Design review: a helical minibinder on the phosphorelay histidine face of a plant HPt protein

The most distinctive residue of this site is a histidine, the one that histidine-containing phosphotransfer proteins use to carry a phosphate group. The target here is such a protein, from Rhynchospora pubera, and the binder is a small helical protein that lies over this histidine and the greasy groove beside it.

Target sequence: MDVSQLQCTYSDLYSSIFSEGIVNEQFTVMQQLGDENDPCFVYEMAALFFNSVPTQIDELSKNLKQQVVEYKNIDVHVHTLKGASATFGAQRMINVCIDFLKYCCANDLQGCLKCIQQLNQEFLELKIKVEALFKVEKQIVAAGGSVPIVACKNT
Starting binder sequence: SLEEVIEKLKEIAKDNPEDAAFFAELARRFAEGDDVEELVDALEEYFDDADEPVVQLAASLIRTDDFLDSLDFTLKAVFQRRRRRQQ

Computed backbone of the complex, before any changes:
Amino acid sequence: MDVSQLQCTYSDLYSSIFSEGIVNEQFTVMQQLGDENDPCFVYEMAALFFNSVPTQIDELSKNLKQQVVEYKNIDVHVHTLKGASATFGAQRMINVCIDFLKYCCANDLQGCLKCIQQLNQEFLELKIKVEALFKVEKQIVAAGGSVPIVACKNT
Amino acid sequence: SLEEVIEKLKEIAKDNPEDAAFFAELARRFAEGDDVEELVDALEEYFDDADEPVVQLAASLIRTDDFLDSLDFTLKAVFQRRRRRQQ
């Protein structure tokens, strides 16, 4: 695949990730910081985030399975995950966390457990699509091309 | 609030003992300064570099509704970046 084809693939995938609401404009902010100052910055932030999410979801699951559920502890953990998601720009994960906090406030165990399933699903889709985007980006750079700037602010 | 930021920093310090001195200094500065903008100033001093991407990332979050929730991840990112630059 030549550089022009890789650039088109990148732009289409990037636009798709935004139009599907998987990421928001904060993801673009994070990428632009890396593009200008350090080309590996976004990869480092993604690794940090992706490595942390399974542990955070597992901890939430363990807290929800206790004989007496401490919803204040669940609330704290969900806020931490929501904040990490917001920093990365993971909009669908943010949306699940917002619902999760509502269920915590209501002491709704079944609602919380449903959100755990949703977090796992949204995390997997996010990770797969962002890693695919990064793979194409690395192929463009390896071929000596420029990574396209994609304007997705209005979705 | 500022009090919530100070409490969050103390919690993060418990979970990250390698960086406890920096977290204690941040908590002290917030307690004296009463201003969330102090985080960006402290990070600029910590890196000695206002152009460090993670400092600019933190600055982008300060004025958002997500700032307090983002502190745990943001500070972990700060320490990872600091350690990489020292290599």

The histidine is H79 of the target. Near it lie the target's K82, which is positively charged, and G83, A84, A86 and T87, which are small. The groove is lined by the target's L33, F41, M45, L48 and F49, with the acids D38 and E44 at one edge and Q26 and V29 at the other end. Two binder helices cover all this. Helix 4 brings P53, V54, Q56, L57, S60 and L61; helix 5 brings D66, D69, S70, F73, A77, R81 and R84. Every structure and every verdict below is a model's computed estimate, not a measurement. In each round, substitutions are made on the baseline, the best design so far.

Round 1. The substitutions are D51S on helix 4 with S70H and F73M on helix 5. Together they are expected to weaken binding by a large margin, so the baseline stays. In the baseline, the binder's D51 has no steady contact, S70 rests against the target's G83, and F73 fills a pocket made by the target's L48, F49, A84 and T87. The variant has no well-defined modelled placement, so its new contacts cannot be read. One plausible reason is size: histidine is much bulkier than serine beside a glycine. The three changes cannot be separated.

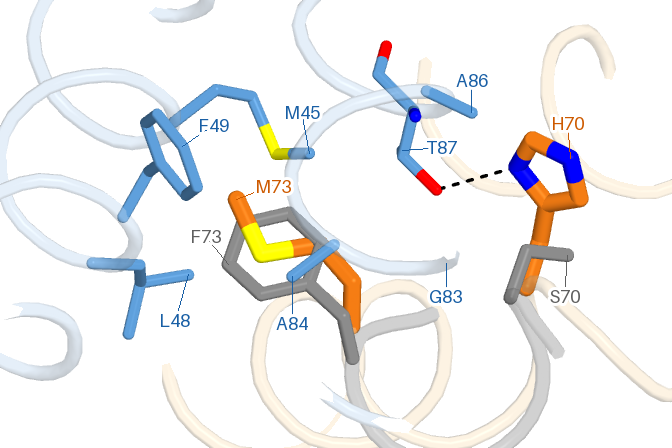
Binder substitutions S70H and F73M near the target's M45, L48, F49, G83, A84, A86 and T87, with the old side chain gray, the new one orange and target residues blue. In every panel, a dashed line is a polar contact in that particular model; the description keeps to bonds found in a majority of the models.

Round 2. D69L, K76L and Q80W, all on helix 5, are scored together against the baseline, and predicted binding is judged far worse. The baseline is kept. The binder's D69 hydrogen-bonds to the target's H79 and forms a salt bridge with the target's K82. K76 and Q80 only graze the groove, near the target's L48. Again the modelled complex is too uncertain to show what replaces these contacts. Leucine has no charge to offer K82, which probably contributes, though the other two changes may matter as well.

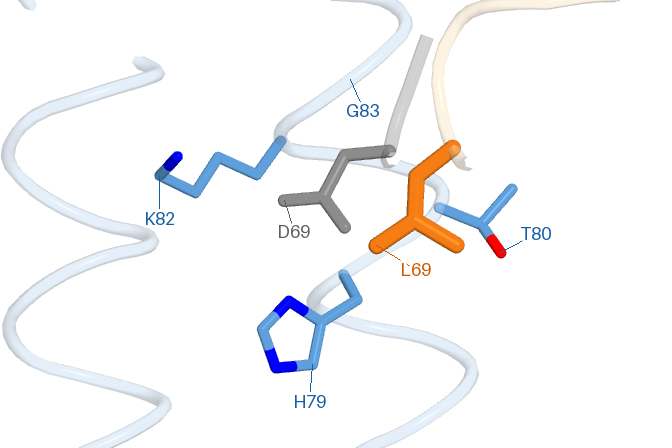
Binder substitution D69L beside the target's H79, T80, K82 and G83.

Round 3. The binder with L61A on helix 4 and F73K on helix 5 underperforms the baseline by a wide margin in the prediction, and is dropped. The baseline's L61 touches the target's T87, while F73 sits in the pocket of L48, F49, A84 and T87. The variant has no dependable placement. The likely problem is a charged lysine where the target offers mostly greasy surface, but L61A also trims a contact, so the blame is not isolated.

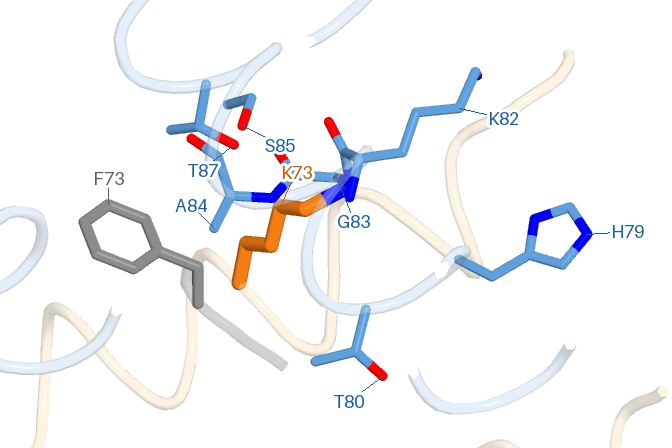
Binder substitution F73K, laid onto the earlier design's pose, near the target's H79, T80, K82, G83, A84, S85 and T87.

Round 4. The variant with D51E on helix 4, T64L in the loop and S70A on helix 5 is built from the baseline. Toward the target, it is predicted to be the weaker binder, and the baseline stands. Positions 51 and 64 touch nothing on the target before or after, and A70 still rests on the target's G83. Elsewhere, the binder's L57 gains a backbone hydrogen bond to the target's Q26, while L61 loses T87, D66 loses A86 and R81 loses M45. These mixed shifts do not clearly explain the result.

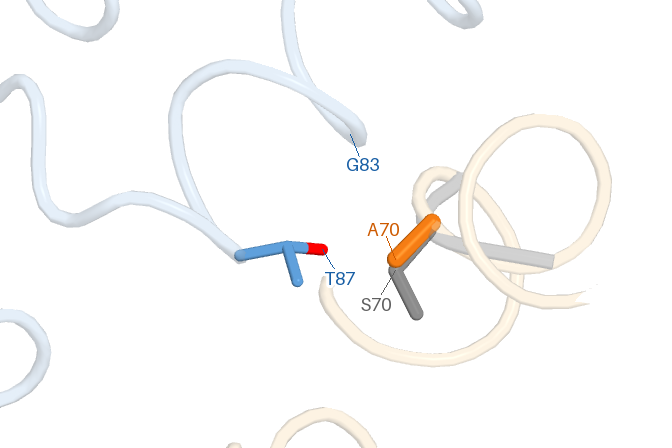
Binder substitution S70A, made alongside D51E and T64L, near the target's G83 and T87.

Round 5. Note: E4D on helix 1 with S70A on helix 5 is expected to strengthen the complex with the target, and this pair becomes the new baseline. Position 4 is away from the target. A70 now makes only light contact with the target's G83 and T87. The binder's L57 gains a backbone hydrogen bond to Q26 and a contact with V29, and V54 reaches M45. In exchange, L61 loses T87, D69 loses its salt bridge with K82, and D72 loses T80. Alanine may suit this spot because it is small and leaves no unpaired hydroxyl against the glycine. Round 4 carries the same S70A and falls short, so the credit stays shared.

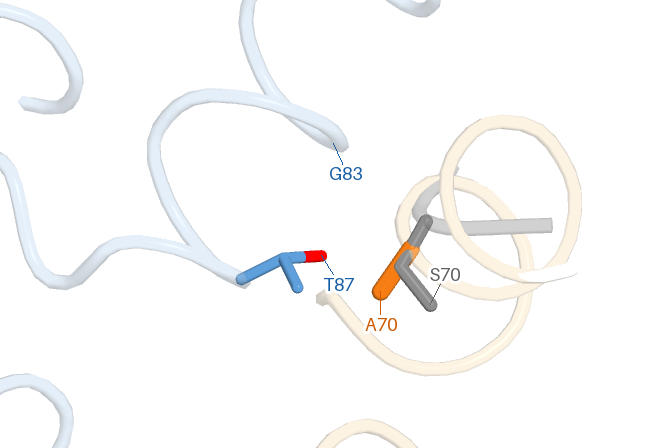
Binder substitution S70A, made alongside E4D, near the target's G83 and T87.

Round 6. D69Y, A77I and R81S, all on helix 5, are expected to weaken binding, and heavily; the baseline holds. Y69 still lies against the target's H79 but lacks the hydrogen bond D69 made. I77 keeps the target's M45 and adds F41. S81 touches F41 but gives up R81's salt bridge with the target's E44, since serine carries no charge, and that is a likely part of the loss. The whole pose also moves: V54 loses F41 and M45, so no single change can be blamed.

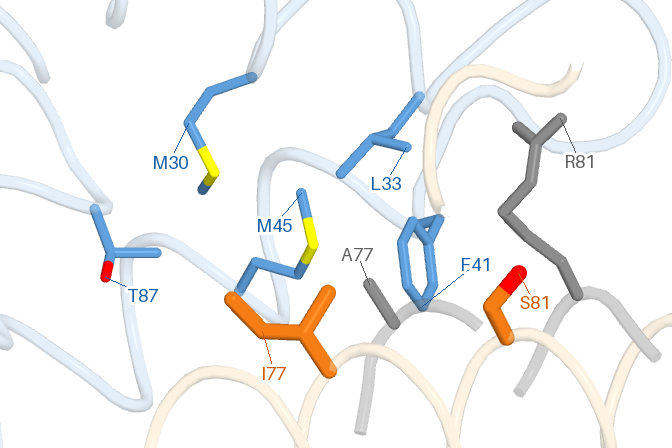
Binder substitutions A77I and R81S, with the old binder laid onto the new pose, near the target's M30, L33, F41, M45 and T87.

Round 7. A70G and A77E, both on helix 5, are scored together against the baseline, and predicted binding is judged worse. Neither is kept. G70 makes the same light contact with the target's G83 and T87 as A70 did. E77 lies against the target's M45 and L48, where A77 met only M45. Touching more is no help here, perhaps because a negative charge sits poorly among greasy side chains. The binder's R81 gains a salt bridge with D38, while L57 loses V29 and V54 loses M45.

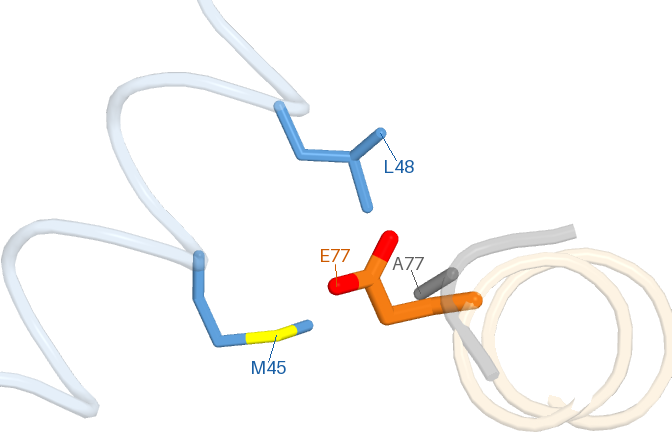
Binder substitution A77E beside the target's M45 and L48.

Round 8. The binder with L57I on helix 4 and D69F on helix 5 underperforms the baseline in the prediction, so the baseline is unchanged. L57 lies against the target's V29, M30, L33 and T87 and makes a backbone hydrogen bond to Q26. I57 keeps M30, L33 and T87 but loses V29 and that bond. F69 covers the target's H79 and T80 without D69's hydrogen bond to H79. A phenyl ring cannot make that polar contact, which may count against it. A new salt bridge from R81 to D38 does not make up the difference.

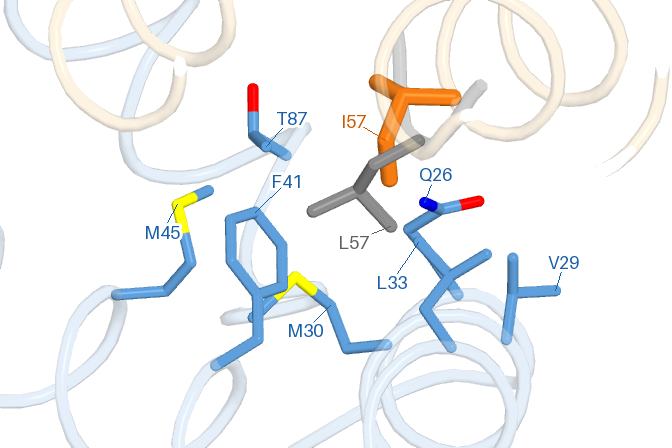
Binder substitution L57I near the target's Q26, V29, M30, L33, F41, M45 and T87.

Round 9. The variant with V54A and S60H on helix 4 and A77L on helix 5 is built from the baseline. Toward the target, it is predicted to be the stronger binder, and all three substitutions carry forward. L77 now reaches the target's F41, E44 and M45, where A77 met M45 alone. A54 retreats to a light touch on F41, and L57 picks up both F41 and M45. H60 trades S60's hydrogen bond to Q26 for contact with V29. D69 lets go of H79 altogether. The larger greasy side chain at 77 plausibly helps, but the three changes arrive together.

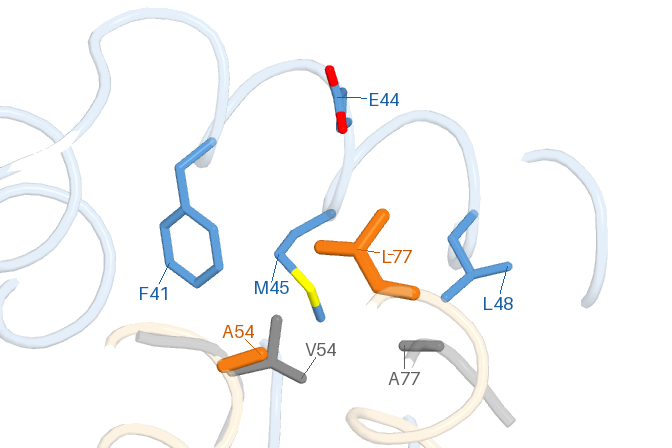
Binder substitutions V54A and A77L near the target's F41, E44, M45 and L48.

Round 10. Note: I6V and K8V on helix 1 with D72P on helix 5 are expected to weaken the complex with the target severely, and the baseline stays. None of the three positions touches the target before or after. L61 gains T87 and D69 regains its hydrogen bond to H79, while D66 loses its packing against K82. The contacts therefore do not account for so large a loss. Proline inside a helix tends to disrupt it, and helix 5 carries much of the interface, so D72P is a reasonable suspect.

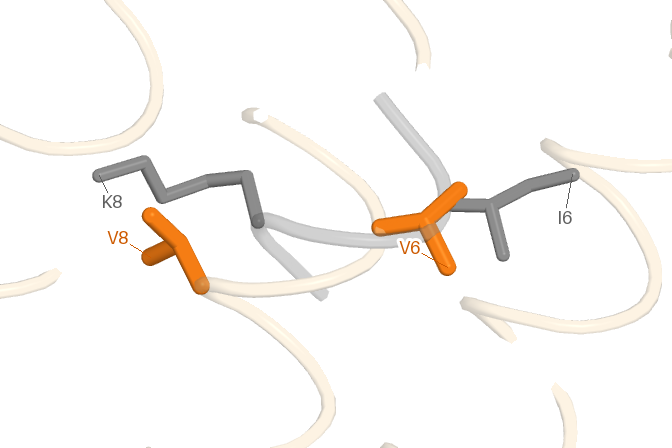
Binder substitutions I6V and K8V, with the old binder laid onto the new pose and no target residue close enough to draw.

Round 11. K8V on helix 1 and L75V on helix 5 are expected to weaken binding, and the baseline is retained. Neither position meets the target in either design. D69 regains a hydrogen bond to the target's H79 and H60 gains one to Q26, yet the binder's L57 loses its backbone hydrogen bond to Q26 and its contact with V29. That loss fits the verdict, but how two distant substitutions cause it is not visible in the contacts.

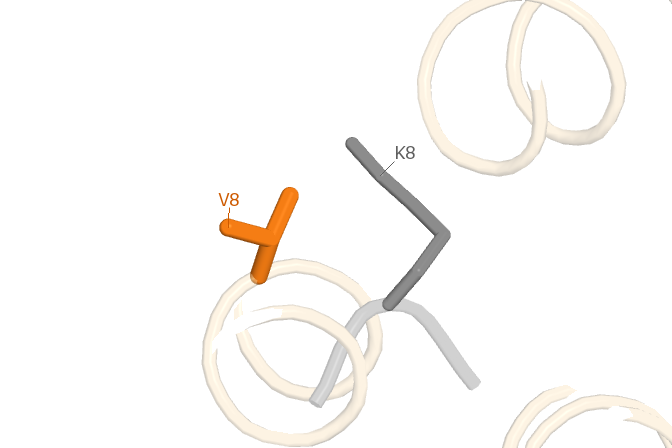
Binder substitution K8V, with the old binder laid onto the new pose and no target residue close enough to draw.

Round 12. H60S on helix 4 and D66E on helix 5 are scored together against the baseline, and predicted binding is judged far worse. Both are discarded. S60 restores the hydrogen bond to the target's Q26 but leaves V29. E66 still touches A86 but loses the salt bridge D66 made with K82; the acid is the same, but its longer side chain may not settle as well here. L57 again loses Q26 and V29, while D69 regains H79. The two changes are not separated.

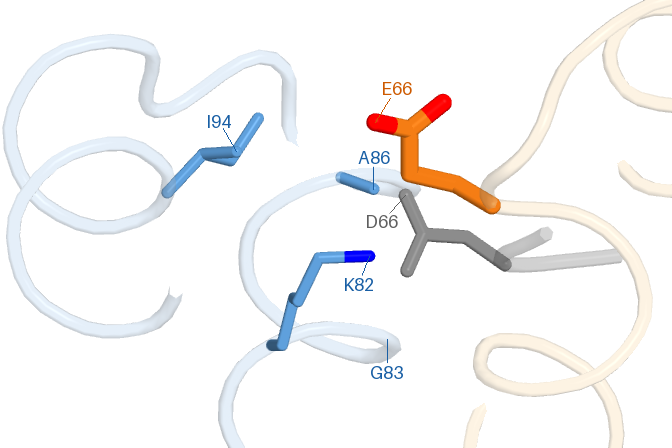
Binder substitution D66E near the target's K82, G83, A86 and I94.

Round 13. The binder with K8V on helix 1 and Q56K and L57A on helix 4 underperforms the baseline in the prediction, and the baseline stands. K56 still lies against the target's L33, as Q56 did. L57 is the broadest contact in the baseline, reaching Q26, V29, M30, L33, F41, M45 and T87. A57 keeps only the backbone hydrogen bond to Q26. Alanine is too small to fill that space, the likeliest reason for the drop, though K8V also accompanies weaker predictions in rounds 10 and 11.

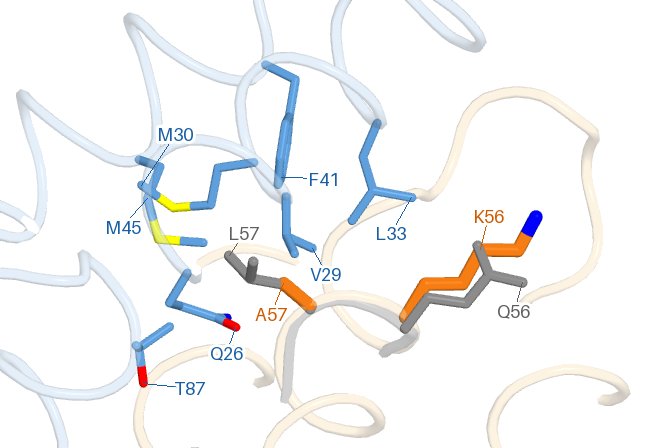
Binder substitutions Q56K and L57A near the target's Q26, V29, M30, L33, F41, M45 and T87.

Round 14. The variant with P53V, Q56D and L61M, all on helix 4, is built from the baseline. Toward the target, it is predicted to be much the weaker binder, and it goes no further. V53 swaps the target's N37 for L33 and D38 while keeping F41. D56 has only a faint contact with L33, and a shorter, charged side chain is a plausible poor match there. M61 trades Q26 for T87 and keeps A86. L57 loses Q26 and V29 as well, so the cause stays shared.

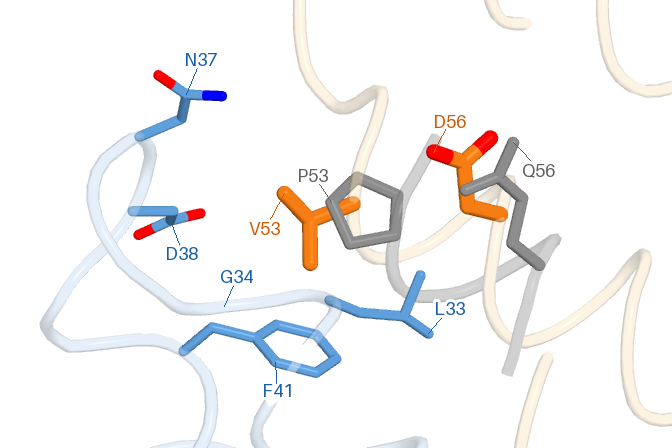
Binder substitutions P53V and Q56D near the target's L33, G34, N37, D38 and F41.

Round 15. Note: A54G on helix 4 with L77A and R84Y on helix 5 is expected to weaken the complex with the target, so the baseline remains. G54 touches F41 as lightly as A54 did. A77 keeps M45 but loses F41 and E44, and Y84 gives up R84's salt bridge with the target's E44. Less greasy surface and one charge pair fewer both fit the verdict; which weighs more is unknown.

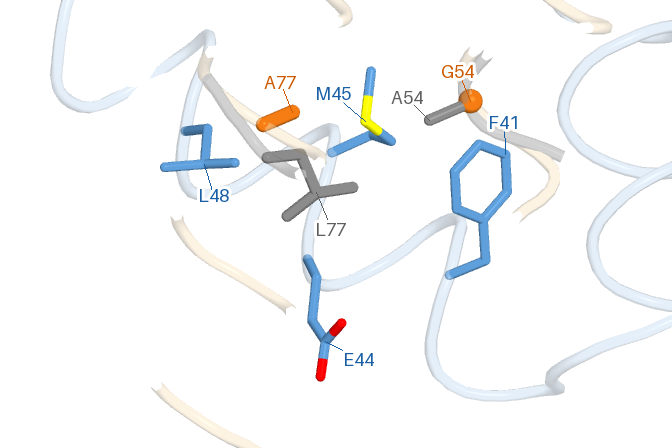
Binder substitutions A54G and L77A near the target's F41, E44, M45 and L48.

Round 16. F73P, Q80E and R81Y, all on helix 5, are expected to weaken binding, and the baseline is kept. F73 fills the pocket of M45, L48, F49, A84 and T87; P73 reaches only G83, A84 and T87. Y81 lies on the target's L33 and F41 but cannot form R81's salt bridges with D38 and E44. E80 moves onto F41. The pose shifts, so these effects blur together, but losing the aromatic ring probably leaves the pocket poorly filled.

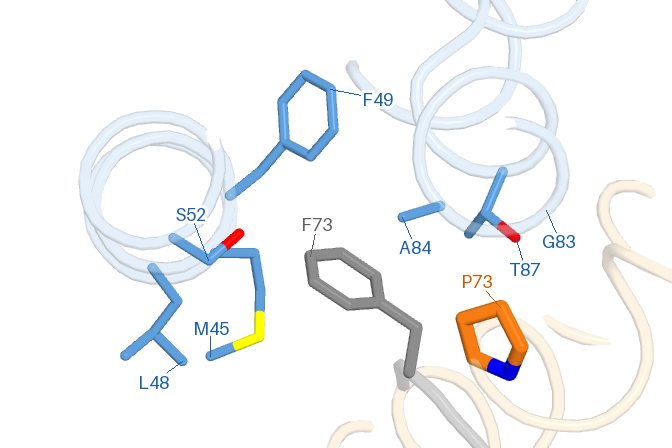
Binder substitution F73P near the target's M45, L48, F49, S52, G83, A84 and T87.

Round 17. H60N on helix 4 and L77R on helix 5 are scored together against the baseline, and predicted binding is judged far worse. The baseline does not change. N60 hydrogen-bonds to the target's Q26 but leaves V29. R77 keeps M45 and loses F41 and E44, and R84 loses its salt bridge with E44. A charged arginine is probably a poor replacement for leucine against F41 and M45, though H60N may contribute.

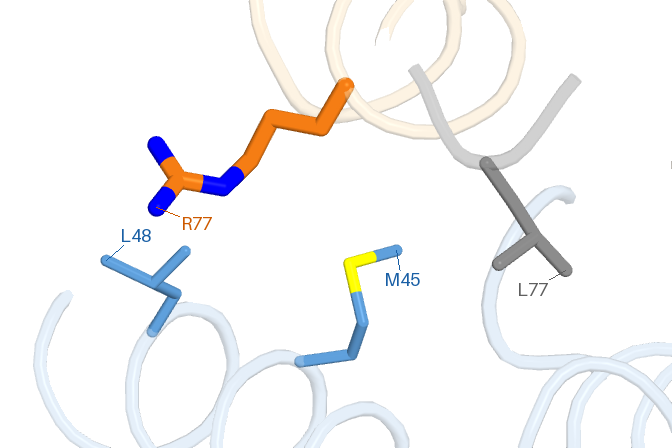
Binder substitution L77R, with the old binder laid onto the new pose, near the target's M45 and L48.

Round 18. The binder with A54T on helix 4 and L77H on helix 5 underperforms the baseline by a wide margin in the prediction, and is set aside. T54 moves onto the target's L33. H77 touches L48 in place of F41, E44 and M45, and its more polar ring likely suits this greasy patch less well than leucine. The pose shifts too: P53 loses N37 and F41, and Q56 loses L33. D69 regains H79, without rescuing the design.

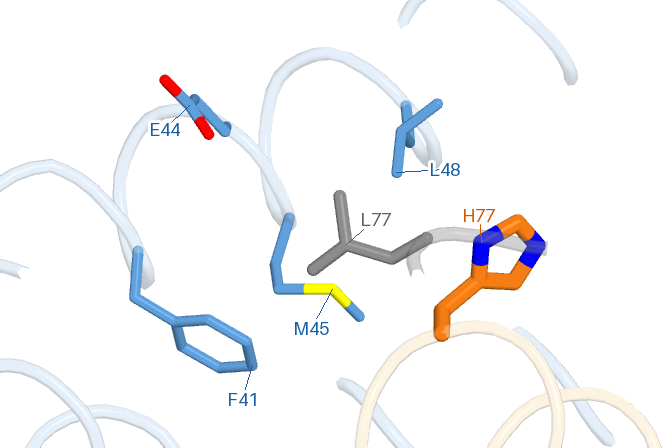
Binder substitution L77H near the target's F41, E44, M45 and L48.

The best design overall is therefore the one from round 9, which carries E4D, V54A, S60H, S70A and A77L. It is predicted to bind far better than the starting design.

Final binder sequence: SLEDVIEKLKEIAKDNPEDAAFFAELARRFAEGDDVEELVDALEEYFDDADEPAVQLAAHLIRTDDFLDALDFTLKLVFQRRRRRQQ

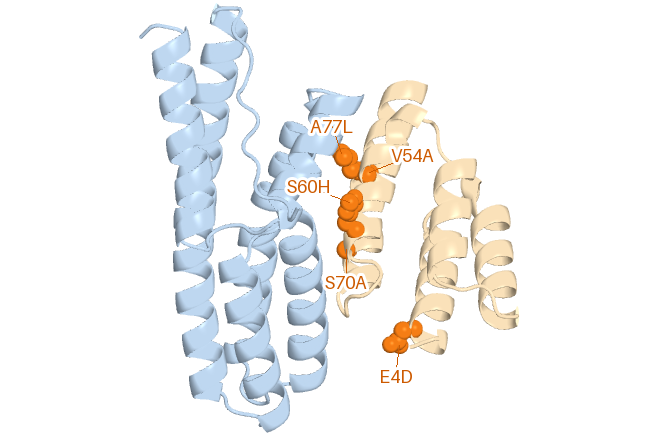
The whole final complex, with the target pale blue, the binder pale orange and the side chains that differ from the start as orange spheres.

What this target wants from a binder, as far as the predictions go, is a greasy center with charges placed at its edges. They favor leucine at 57, where isoleucine and alanine both come with weaker designs, and phenylalanine at 73, where methionine, lysine and proline all do. At 77 they favor leucine over alanine, and the designs with glutamate, arginine or histidine there fare worse. Isoleucine at 77 is less clear, since it is only seen beside the loss of R81.

At the edges, the predictions favor acid at 66 facing the target's K82, with aspartate ahead of glutamate, and arginines at 81 and 84 facing D38 and E44. Beside G83 they favor a small residue at 70, with alanine in the best design. Histidine at 60, against V29, goes with better results than serine or asparagine, although each comparison includes other changes.

Two cautions follow. Regaining contact with H79 through D69 does not by itself improve a design: several weaker variants do so, often as L57 loses Q26 and V29. And positions that never touch the target are not free to change, as D72P and L75V suggest, so proline within helix 5 is best avoided. Nearly all these lessons come from combined substitutions, and testing them singly would show which ones hold.